Side-chain preferences of an antibody Fv modelled against a DUF469 family protein

A glutamate in a surface loop is the most distinctive residue of the site studied here, on a bacterial protein of the DUF469 family. In the model of the starting antibody Fv, aromatic, aliphatic and basic side chains of the heavy chain gather around it. Every structure and every effect on binding described below comes from computational prediction, and is a plausible estimate rather than a measurement.

Target sequence: MNKRLRKKKRVGEFKELGFELRADLQPGLTESAVDALVDRLIDVVEARQLAFGGGGGGDDKLEGFVQRARRGSATEDDRAALAAFFERDESVVRHEIGALRDAWYGW

Starting Fv: VH: QVQLVQSGAEVKKPGASVKVSCKASGYTFDHYRIHWVRQAPGQGLEWMGYINARVGEAKYNEKFRGKATMTSDTSASTAYMELSSLRSDDTAVYYCARLDQGDFTLYYWGQGTTVTVSS VL: DIVMTQSPSTLSASVGDRVTITCKASQDILFYLAWYQQKPGKAPKLLISDASNLQSGVPSRFSGSGSGTEFTLTISSLQPDDFATYFCQQDFALPYTFGQGTKLEIK

Here is the predicted structure of the unmutated complex.
């Protein structure tokens, strides 16, 4: 799994919104190809002041949760940006971007 | 060296169909989608959709759903686009294209196939 | 669909001129904007990806800038080979869409 993946922890903070993401990947991607995809995903996430926690859920899948890197909630625009990223990426066959929900529940 | 070579020009009557081919070489065919883009005479470019050869699935610009059918034959390293029920406003140059490995933008283009529909 | 609007539609200029072509998106597309050059009878040629990333083999007199909804292509000193039609294209969301084109003509 890519070493850039990290789980954010809620310590003494108010409830903040984030969203789940899931992607079905091209069959037979190499480990290095999956790592490259995760790096591209993290670049997009960080450019928006967000953080991504999670990783591969098994063969040919990528799953996780996106929230703001610091205080605040993710937005519908953030969800749209991640949908756009997955749509253009050759390694991604299908994707699902979850509704905004409390980052503390359902992790 | 990545290369996309398309079938030759076609002249058709309204109501006919046409199938344009795009033969790929220089890479593993089913690792990349093949996109189709059209350009009517004197007009801009329109993205029509793509075929994902590895999973056998196409995605279409809704404008062309029902008009275009995109398929592939991995054993022949060839993508196809069939246009049905041709009308004069289907006259255009049709390009196949593939993304570059690093940038996810349409870098490799076929030479184009001119389809002329004359009444 | 995301509408891409280029200006101007036609631009007359002389060899040595600095020219700027603009492209506006109907919504935020981050940096997912490409510029293409097309000469008569030829396929489009990718010049710039991701708003500002100059493609290998493209002369350094070409540059791109912008993010969000407004983007520019600049040619710092026109050469005879640069008289062509230029298109912007968003690859943020399906369907991908192109601007209507800018024809750059010799004055």
């Amino acid at each position: 799994m890519n070493k850039r993946l990290r789980k954010k922890k809620r310590v003494g903070e108010f409830k903040e919104l984030g969203f789940e993401l899931r992607a079905d990947l091209q069959p037979g991607l190499t480990e290095s190809a999956v790592d490259a995809l995760v790096d591209r995903l993290i670049d997009v996430v960080e450019a928006r002041q967000l953080a991504f926690g999670g990783g591969g859920g098994g063969d040919d899948k990528l799953e996780g949760f996106v929230q703001r890197a610091r205080r605040g909630s993710a937005t519908e625009d953030d969800r749209a940006a991640l949908a756009a990223f997955f749509e253009r990426d050759e390694s991604v066959v299908r994707h699902e971007i979850g509704a905004l929900r409390d980052a503390w529940y359902g992790w | 060296q990545v290369q996309l070579v398309q079938s030759g020009a076609e002249v058709k009557k309204p109501g006919a169909s046409v199938k344009v081919s795009c033969k790929a070489s220089g890479y593993t065919f089913d690792h990349y989608r093949i996109h189709w883009v059209r350009q009517a005479p004197g007009q801009g470019l329109e993205w029509m959709g793509y075929i994902n050869a590895r999973v056998g699935e196409a995605k279409y610009n809704e404008k062309f759903r029902g008009k275009a059918t995109m398929t592939s034959d991995t054993s022949a390293s060839t993508a196809y686009m069939e246009l049905s029920s041709l009308r004069s406003d289907d006259t255009a140059v049709y390009y196949c294209a593939r993304l570059d490995q690093g940038d996810f933008t349409l870098y490799y283009w076929g030479q184009g196939t001119t389809v002329t529909v004359s009444s | 669909d995301i509408v891409m609007t280029q200006s101007p539609s036609t631009l007359s200029a002389s060899v040595g001129d600095r020219v700027t072509i603009t492209c506006k998106a109907s919504q935020d597309i981050l940096f997912y904007l490409a510029w293409y050059q097309q000469k008569p009878g030829k396929a489009p040629k990718l010049l710039i990806s991701d708003a500002s990333n100059l493609q290998s083999g493209v002369p350094s007199r070409f540059s791109g800038s912008g993010s969000g909804t407004e983007f520019t292509l600049t040619i710092s000193s026109l050469q005879p080979d640069d008289f062509a039609t230029y298109f912007c294209q968003q690859d943020f969301a399906l369907p991908y869409t192109f601007g209507q084109g800018t024809k750059l003509e010799i004055k």

Positions are numbered sequentially along each chain, not by an antibody convention. The glutamate is target E90, and its neighbours are heavy-chain Y32, R33, L99 and F104. Nearby, target R88 forms salt bridges with light-chain D50 and D91, and target E87 pairs with heavy-chain K59. CDR-H2 also reaches target P27, V93 and R94, while CDR-L3 rests against alanines of a target helix. Each trial makes one mutation in the parent, the best design up to that point, and is judged against it.

1. Mutating heavy-chain V to W at position 55 is predicted to be very harmful. In the parent, this CDR-H2 valine lies against target P27 and V93, whereas the tryptophan variant cannot be placed reliably on the target. Both side chains are hydrophobic, so the likely difficulty is size: the indole may not fit where the small, branched valine does. Valine stays.

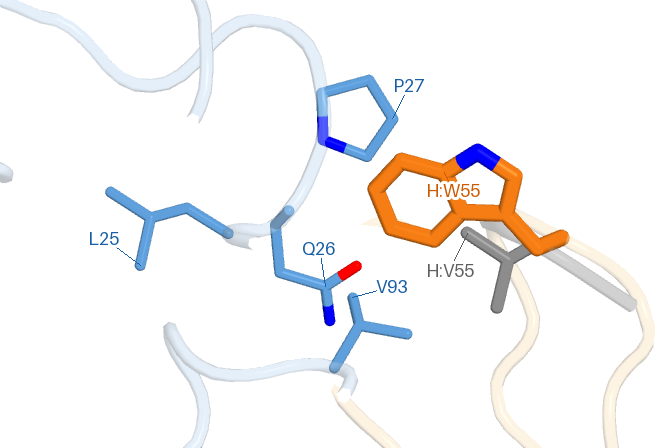
Heavy-chain V to W at position 55, laid onto the parent's pose near target P27 and V93, with the old side chain in gray, the new one in orange and target residues in blue. Here and below, any dashes link polar atoms that lie close in one sampled model; some don't hold up in repeat predictions, and the text doesn't count them.

2. A variant with heavy-chain E to F at position 57 underperforms badly in silico. The glutamate, also in CDR-H2, forms a salt bridge with R94 on a target strand, and with phenylalanine no dependable binding mode emerges. The ring removes the negative charge and adds bulk, either of which could account for the loss. The mutation is dropped.

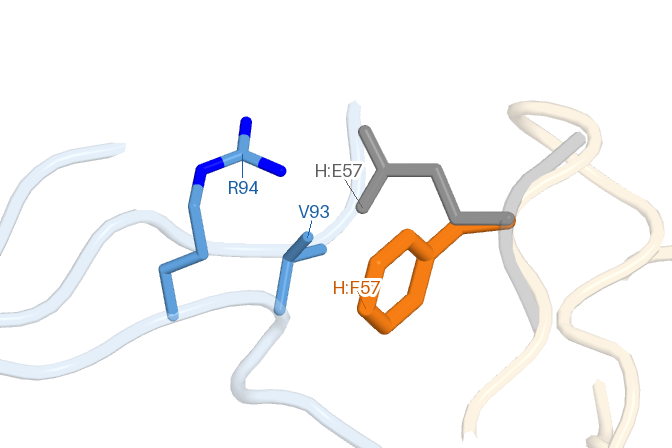
Heavy-chain E to F at position 57, superimposed on the parent's pose beside target V93 and R94.

3. Heavy-chain R to K at position 33 is predicted to be harmful. This CDR-H1 arginine hydrogen-bonds to the backbone of target E87, D89 and V92. It also lies against target E90, forming a salt bridge with it and a hydrogen bond from its own backbone. The lysine variant has an uncertain placement. Lysine keeps the charge but lacks the flat guanidinium group, which donates hydrogen bonds in several directions, so charge alone appears insufficient. Arginine is retained.

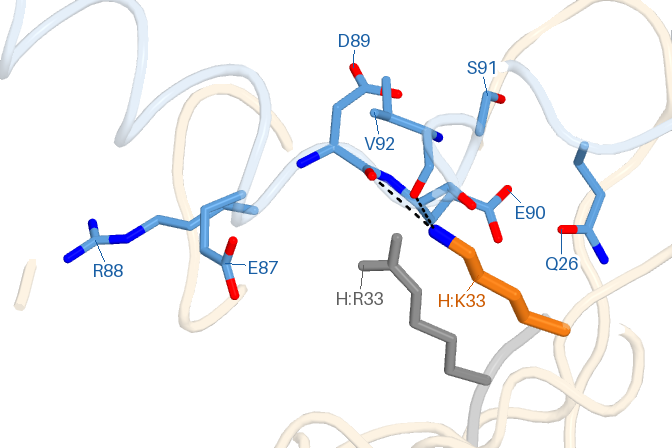
Heavy-chain R to K at position 33, with target Q26 and the stretch from E87 to V92.

4. With light-chain F to L at position 92, the design underperforms by a wide margin in silico. The CDR-L3 phenylalanine covers target A81 and A84, and the leucine variant finds no convincing pose. Alanines leave a shallow nonpolar surface on a helix, which a broad ring probably covers better than a shorter, branched side chain. The parent is unchanged.

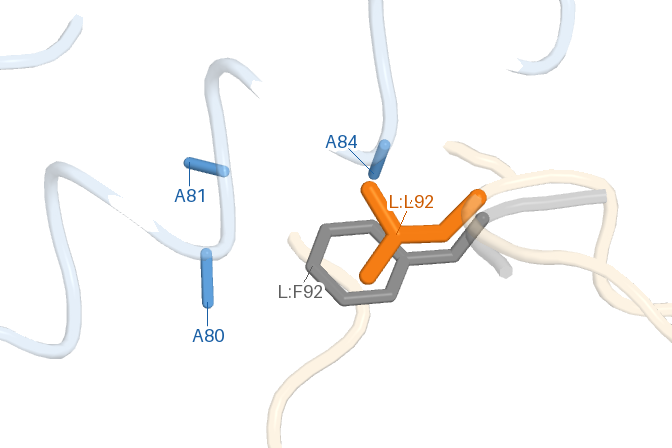
Light-chain F to L at position 92, laid onto the parent's pose next to target A80, A81 and A84.

5. Mutating heavy-chain H to F at position 31 is predicted to be helpful. The histidine, in CDR-H1, has no persistent contact with the target, and the phenylalanine only grazes target E90. Elsewhere, light-chain F92 loses its contact with target A81. These contacts do not explain the gain, although an effect on the shape of the loop is conceivable. The variant becomes the parent, and heavy-chain F31 is carried forward.

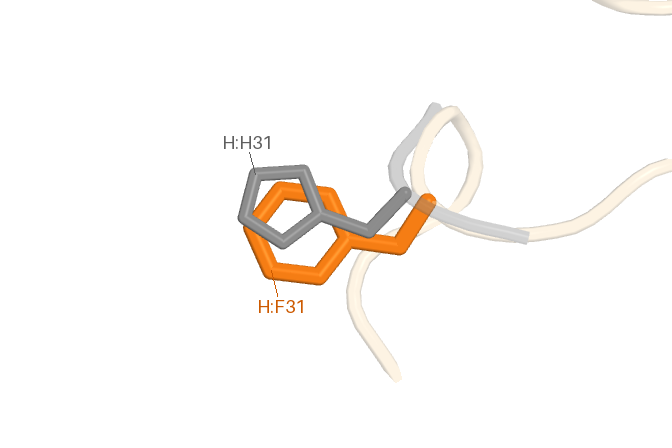
Heavy-chain H to F at position 31, with no target residue close enough to be drawn.

6. Light-chain F to Y at position 31 is predicted to be harmless, leaving the design about level with the parent. Neither ring at this CDR-L1 position holds a steady contact with the target, so the added hydroxyl presumably finds no partner there and obstructs nothing. The parent keeps its phenylalanine.

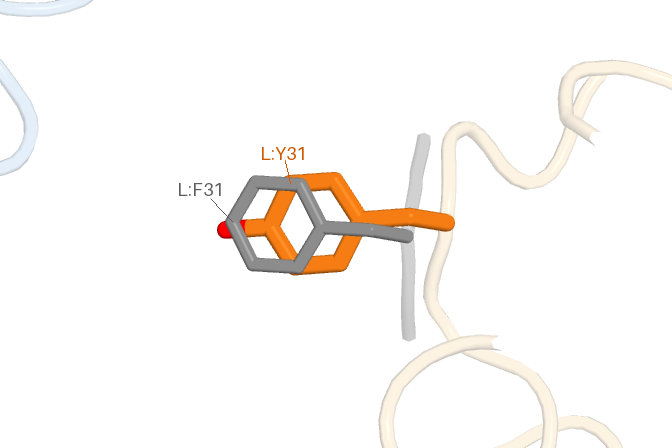
Light-chain F to Y at position 31, where no target residue lies near enough to appear.

7. The variant carrying heavy-chain R to L at position 33 underperforms severely in silico. In the current parent, the arginine holds target E90 through packing, a salt bridge and a bond from its own backbone, and it hydrogen-bonds to the backbone of target V92. With leucine, the complex is no longer well defined. A nonpolar side chain offers neither charge nor hydrogen-bond donors to this acidic loop, which may be why it fares worse than lysine did against its own parent. Arginine stays.

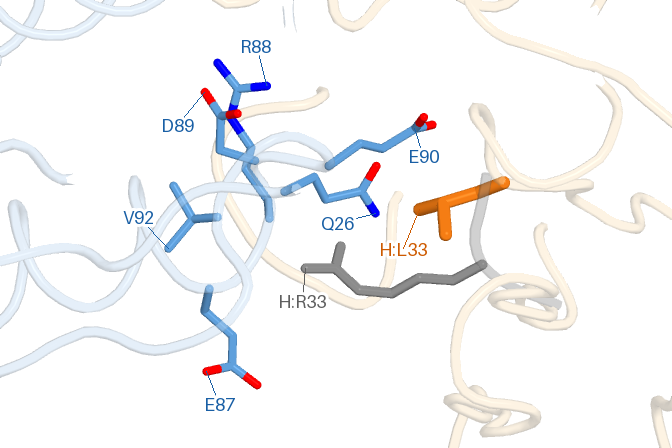
Heavy-chain R to L at position 33, among target residues including E87, D89, E90 and V92.

8. Changing heavy-chain R to Y at position 54 is predicted to be strongly harmful. This CDR-H2 arginine runs alongside target Q26 and P27 and hydrogen-bonds to the proline's backbone. The tyrosine variant yields no trustworthy pose. Aromatic rings often stack well on proline, but a rigid ring may be unable to reproduce the packing and the hydrogen bond together. The mutation is not kept.

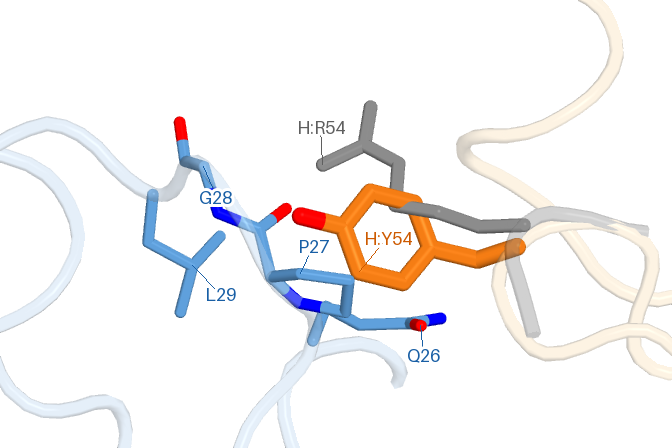
Heavy-chain R to Y at position 54, overlaid on the parent's pose by target Q26, P27, G28 and L29.

9. Heavy-chain R to Q at position 54 greatly underperforms the parent in silico. Where arginine engages target Q26 and P27, glutamine leaves the placement of the Fv unresolved. Glutamine is flexible and can donate hydrogen bonds, so rigidity cannot be the whole explanation at this position. Taken with tyrosine, it suggests that the reach or the charged tip of arginine matters, and the parent stands.

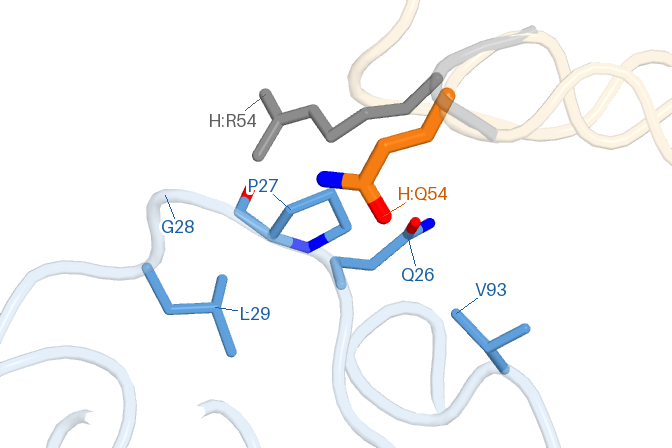
Heavy-chain R to Q at position 54, laid onto the parent's pose with target Q26 to L29 and V93.

10. The mutation of heavy-chain F to I at position 104 is predicted to be harmful. The CDR-H3 phenylalanine nestles against target R40, R88, D89 and E90, while isoleucine maintains no lasting contact with the target. Although these target residues are charged, their methylene groups and the flat ends of the arginines provide surfaces suited to an aromatic ring. Isoleucine probably lacks the reach and flatness to use them. Phenylalanine is retained.

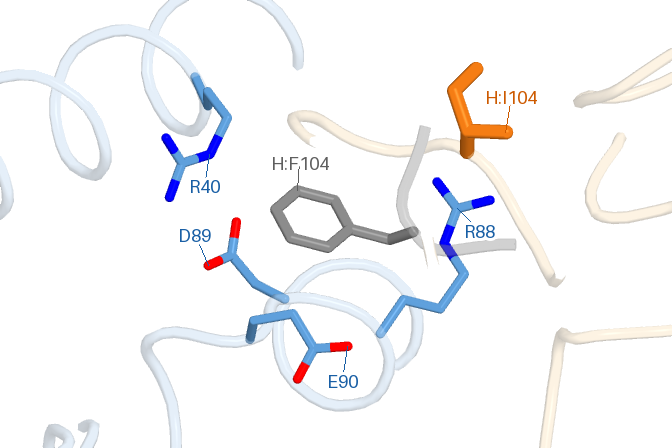
Heavy-chain F to I at position 104, with target R40, R88, D89 and E90.

11. With light-chain Y to Q at position 96, the design underperforms sharply in silico. The CDR-L3 tyrosine only brushes target E87 and R88, yet the glutamine variant cannot be positioned with confidence. Such slight contacts do not explain so large a loss. This part of CDR-L3 commonly lies between the two variable domains, so the ring may support neighbouring loops. Tyrosine stays.

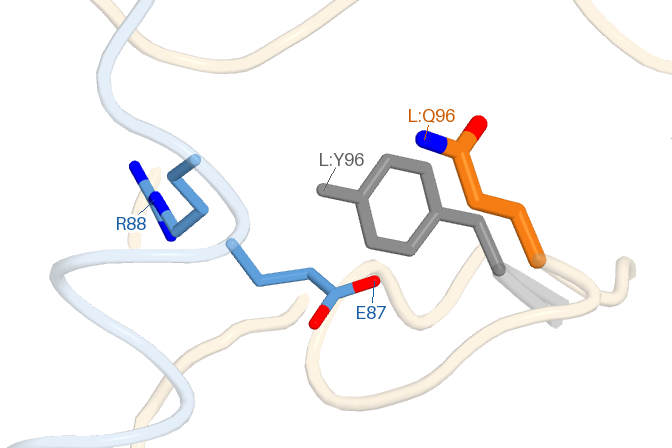
Light-chain Y to Q at position 96, near target E87 and R88.

12. Heavy-chain R to Y at position 33 is predicted to be very harmful. The parent's bonds to target E90 and the backbone of V92 give way to a complex with no settled geometry. Tyrosine is large and has a hydroxyl, but it is neutral and cannot imitate a guanidinium group. With lysine and leucine also underperforming, the position appears to need the particular combination of charge, shape and donors in arginine, which remains in place.

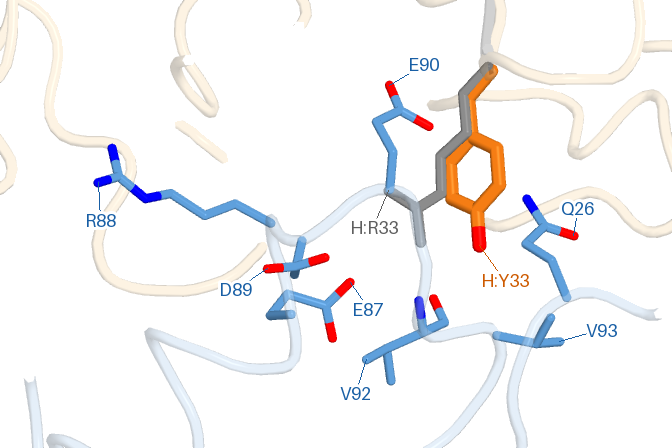
Heavy-chain R to Y at position 33, superimposed on the parent's pose with target Q26, E87 to E90, V92 and V93.

13. A variant with light-chain Y to E at position 96 underperforms heavily in silico. The tyrosine sits at the edge of target E87 and R88, and the glutamate variant has no reliable pose. An acid here could in principle pair with the arginine or be repelled by the glutamate. Since neutral glutamine also does badly, however, loss of the tyrosine ring is the simpler inference. The parent is unchanged.

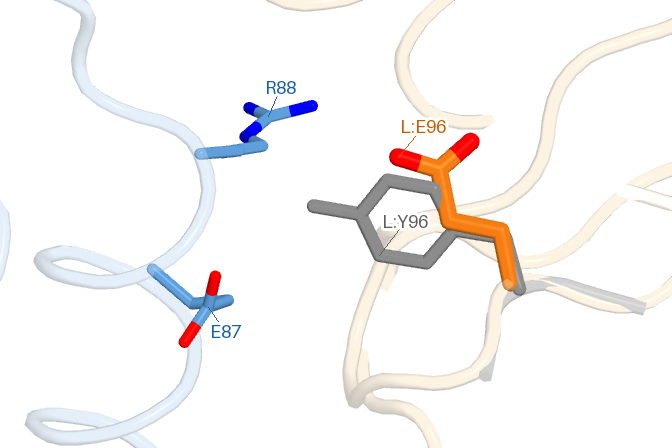
Light-chain Y to E at position 96, laid onto the parent's pose beside target E87 and R88.

14. Mutating heavy-chain N to S at position 52 is predicted to be highly harmful. The CDR-H2 asparagine hydrogen-bonds to target Q26, and with serine the binding mode becomes uncertain. Serine is polar but shorter, so its hydroxyl may fail to span the gap that the amide bridges. Asparagine is kept.

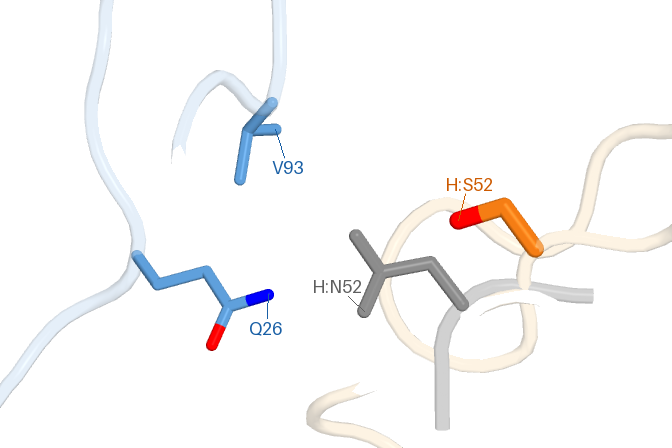
Heavy-chain N to S at position 52, with target Q26 and V93.

15. The variant carrying heavy-chain Y to H at position 32 outperforms the parent by a wide margin in silico. The CDR-H1 tyrosine simply rests against target E90, whereas histidine preserves that packing and adds a hydrogen bond to it. The smaller ring carries its donor within the ring rather than at a distant tip, which plausibly positions it better for a glutamate already hemmed in by the antibody. This design becomes the parent, carrying heavy-chain F31 and H32.

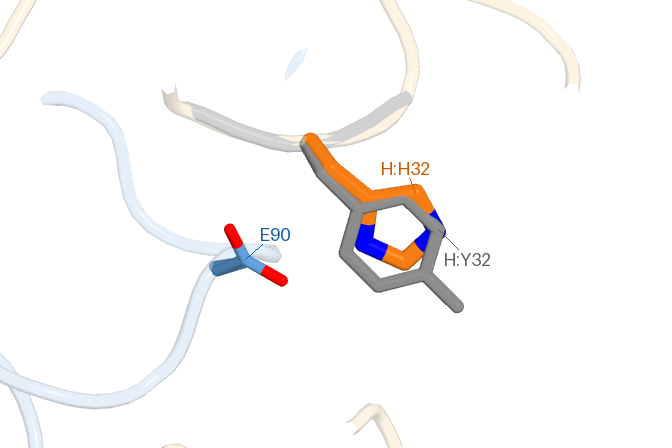
Heavy-chain Y to H at position 32, beside target E90.

16. Light-chain F to Y at position 31, now made in the new parent, is predicted to be harmless but of no clear benefit. The phenylalanine makes glancing contact with target R88 in this background, and the tyrosine has no consistent contact. That marginal touch seems to count for little, in keeping with the neutral result of trial 6. The mutation is not adopted.

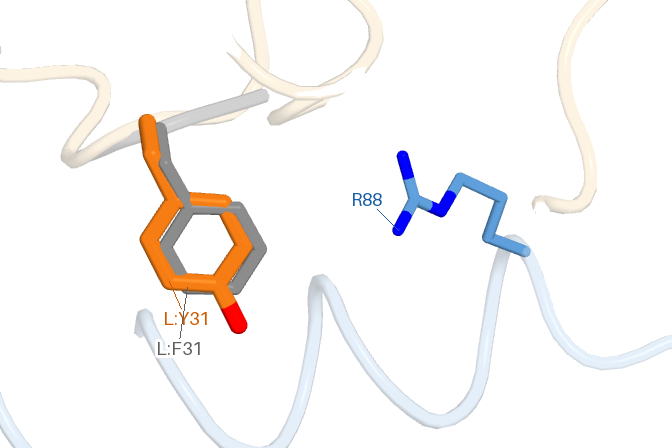
Light-chain F to Y at position 31, with target R88.

17. With heavy-chain V to I at position 55, the design roughly matches the parent in silico. Isoleucine lies against target P27 and V93 just as valine does. A hydrogen bond from heavy-chain Y50 to target E87 disappears, with no evident net cost. Set beside the tryptophan of trial 1, this suggests room for an extra carbon but not for a bulky ring system. Valine stays.

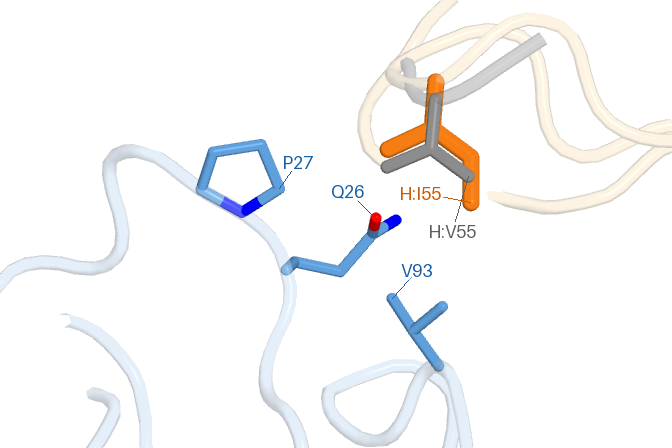
Heavy-chain V to I at position 55, near target Q26, P27 and V93.

18. Changing light-chain Y to F at position 32 is predicted to be harmless, with little difference either way. Both rings at this CDR-L1 position sit against target A84 and R88. The contact therefore appears to come from the ring, with the hydroxyl dispensable. The parent is retained.

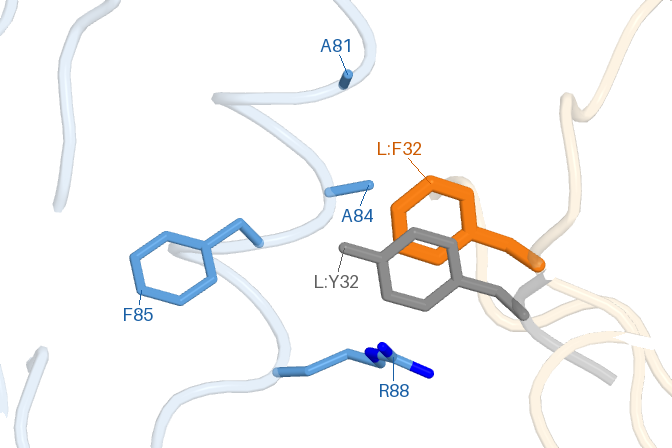
Light-chain Y to F at position 32, with target A81, A84, F85 and R88.

The best design overall is that of trial 15, which combines heavy-chain H to F at position 31 with heavy-chain Y to H at position 32. It far outperforms the starting Fv in silico, and its interface is predicted with confidence.

Final Fv: VH: QVQLVQSGAEVKKPGASVKVSCKASGYTFDFHRIHWVRQAPGQGLEWMGYINARVGEAKYNEKFRGKATMTSDTSASTAYMELSSLRSDDTAVYYCARLDQGDFTLYYWGQGTTVTVSS VL: DIVMTQSPSTLSASVGDRVTITCKASQDILFYLAWYQQKPGKAPKLLISDASNLQSGVPSRFSGSGSGTEFTLTISSLQPDDFATYFCQQDFALPYTFGQGTKLEIK

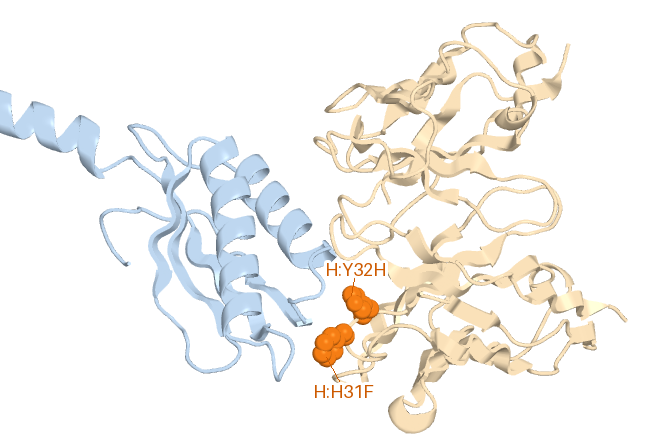
The whole final complex, with the target in pale blue, the binder in pale orange and the side chains that differ from the start as orange spheres.

Against this target, the predictions favor a binder that surrounds the E90 loop with well-placed hydrogen-bond donors and an aromatic surface. Heavy-chain H32 bonds to the glutamate, heavy-chain R33 holds the nearby backbone, and heavy-chain F104 lays its ring against the loop and target R40. Phenylalanine is also preferred to histidine at heavy-chain position 31, for reasons the contacts leave open. Facing target Q26, P27, V93 and R94, the heavy chain does best in the models with an amide at 52, arginine at 54, a compact branched residue at 55 and an acid at 57.

In the light chain, the predictions favor phenylalanine at 92 over the target helix and tyrosine at 96, while positions 31 and 32 accept either of these rings. The salt bridges from light-chain D50 and D91 to target R88, and from heavy-chain K59 to target E87, are present in the final model but untested by mutation. The computed results argue against replacing heavy-chain R33 or R54, shortening N52, putting a large ring at heavy-chain position 55 or 57, or exchanging an interface ring for a non-aromatic side chain, even where that ring hardly meets the target.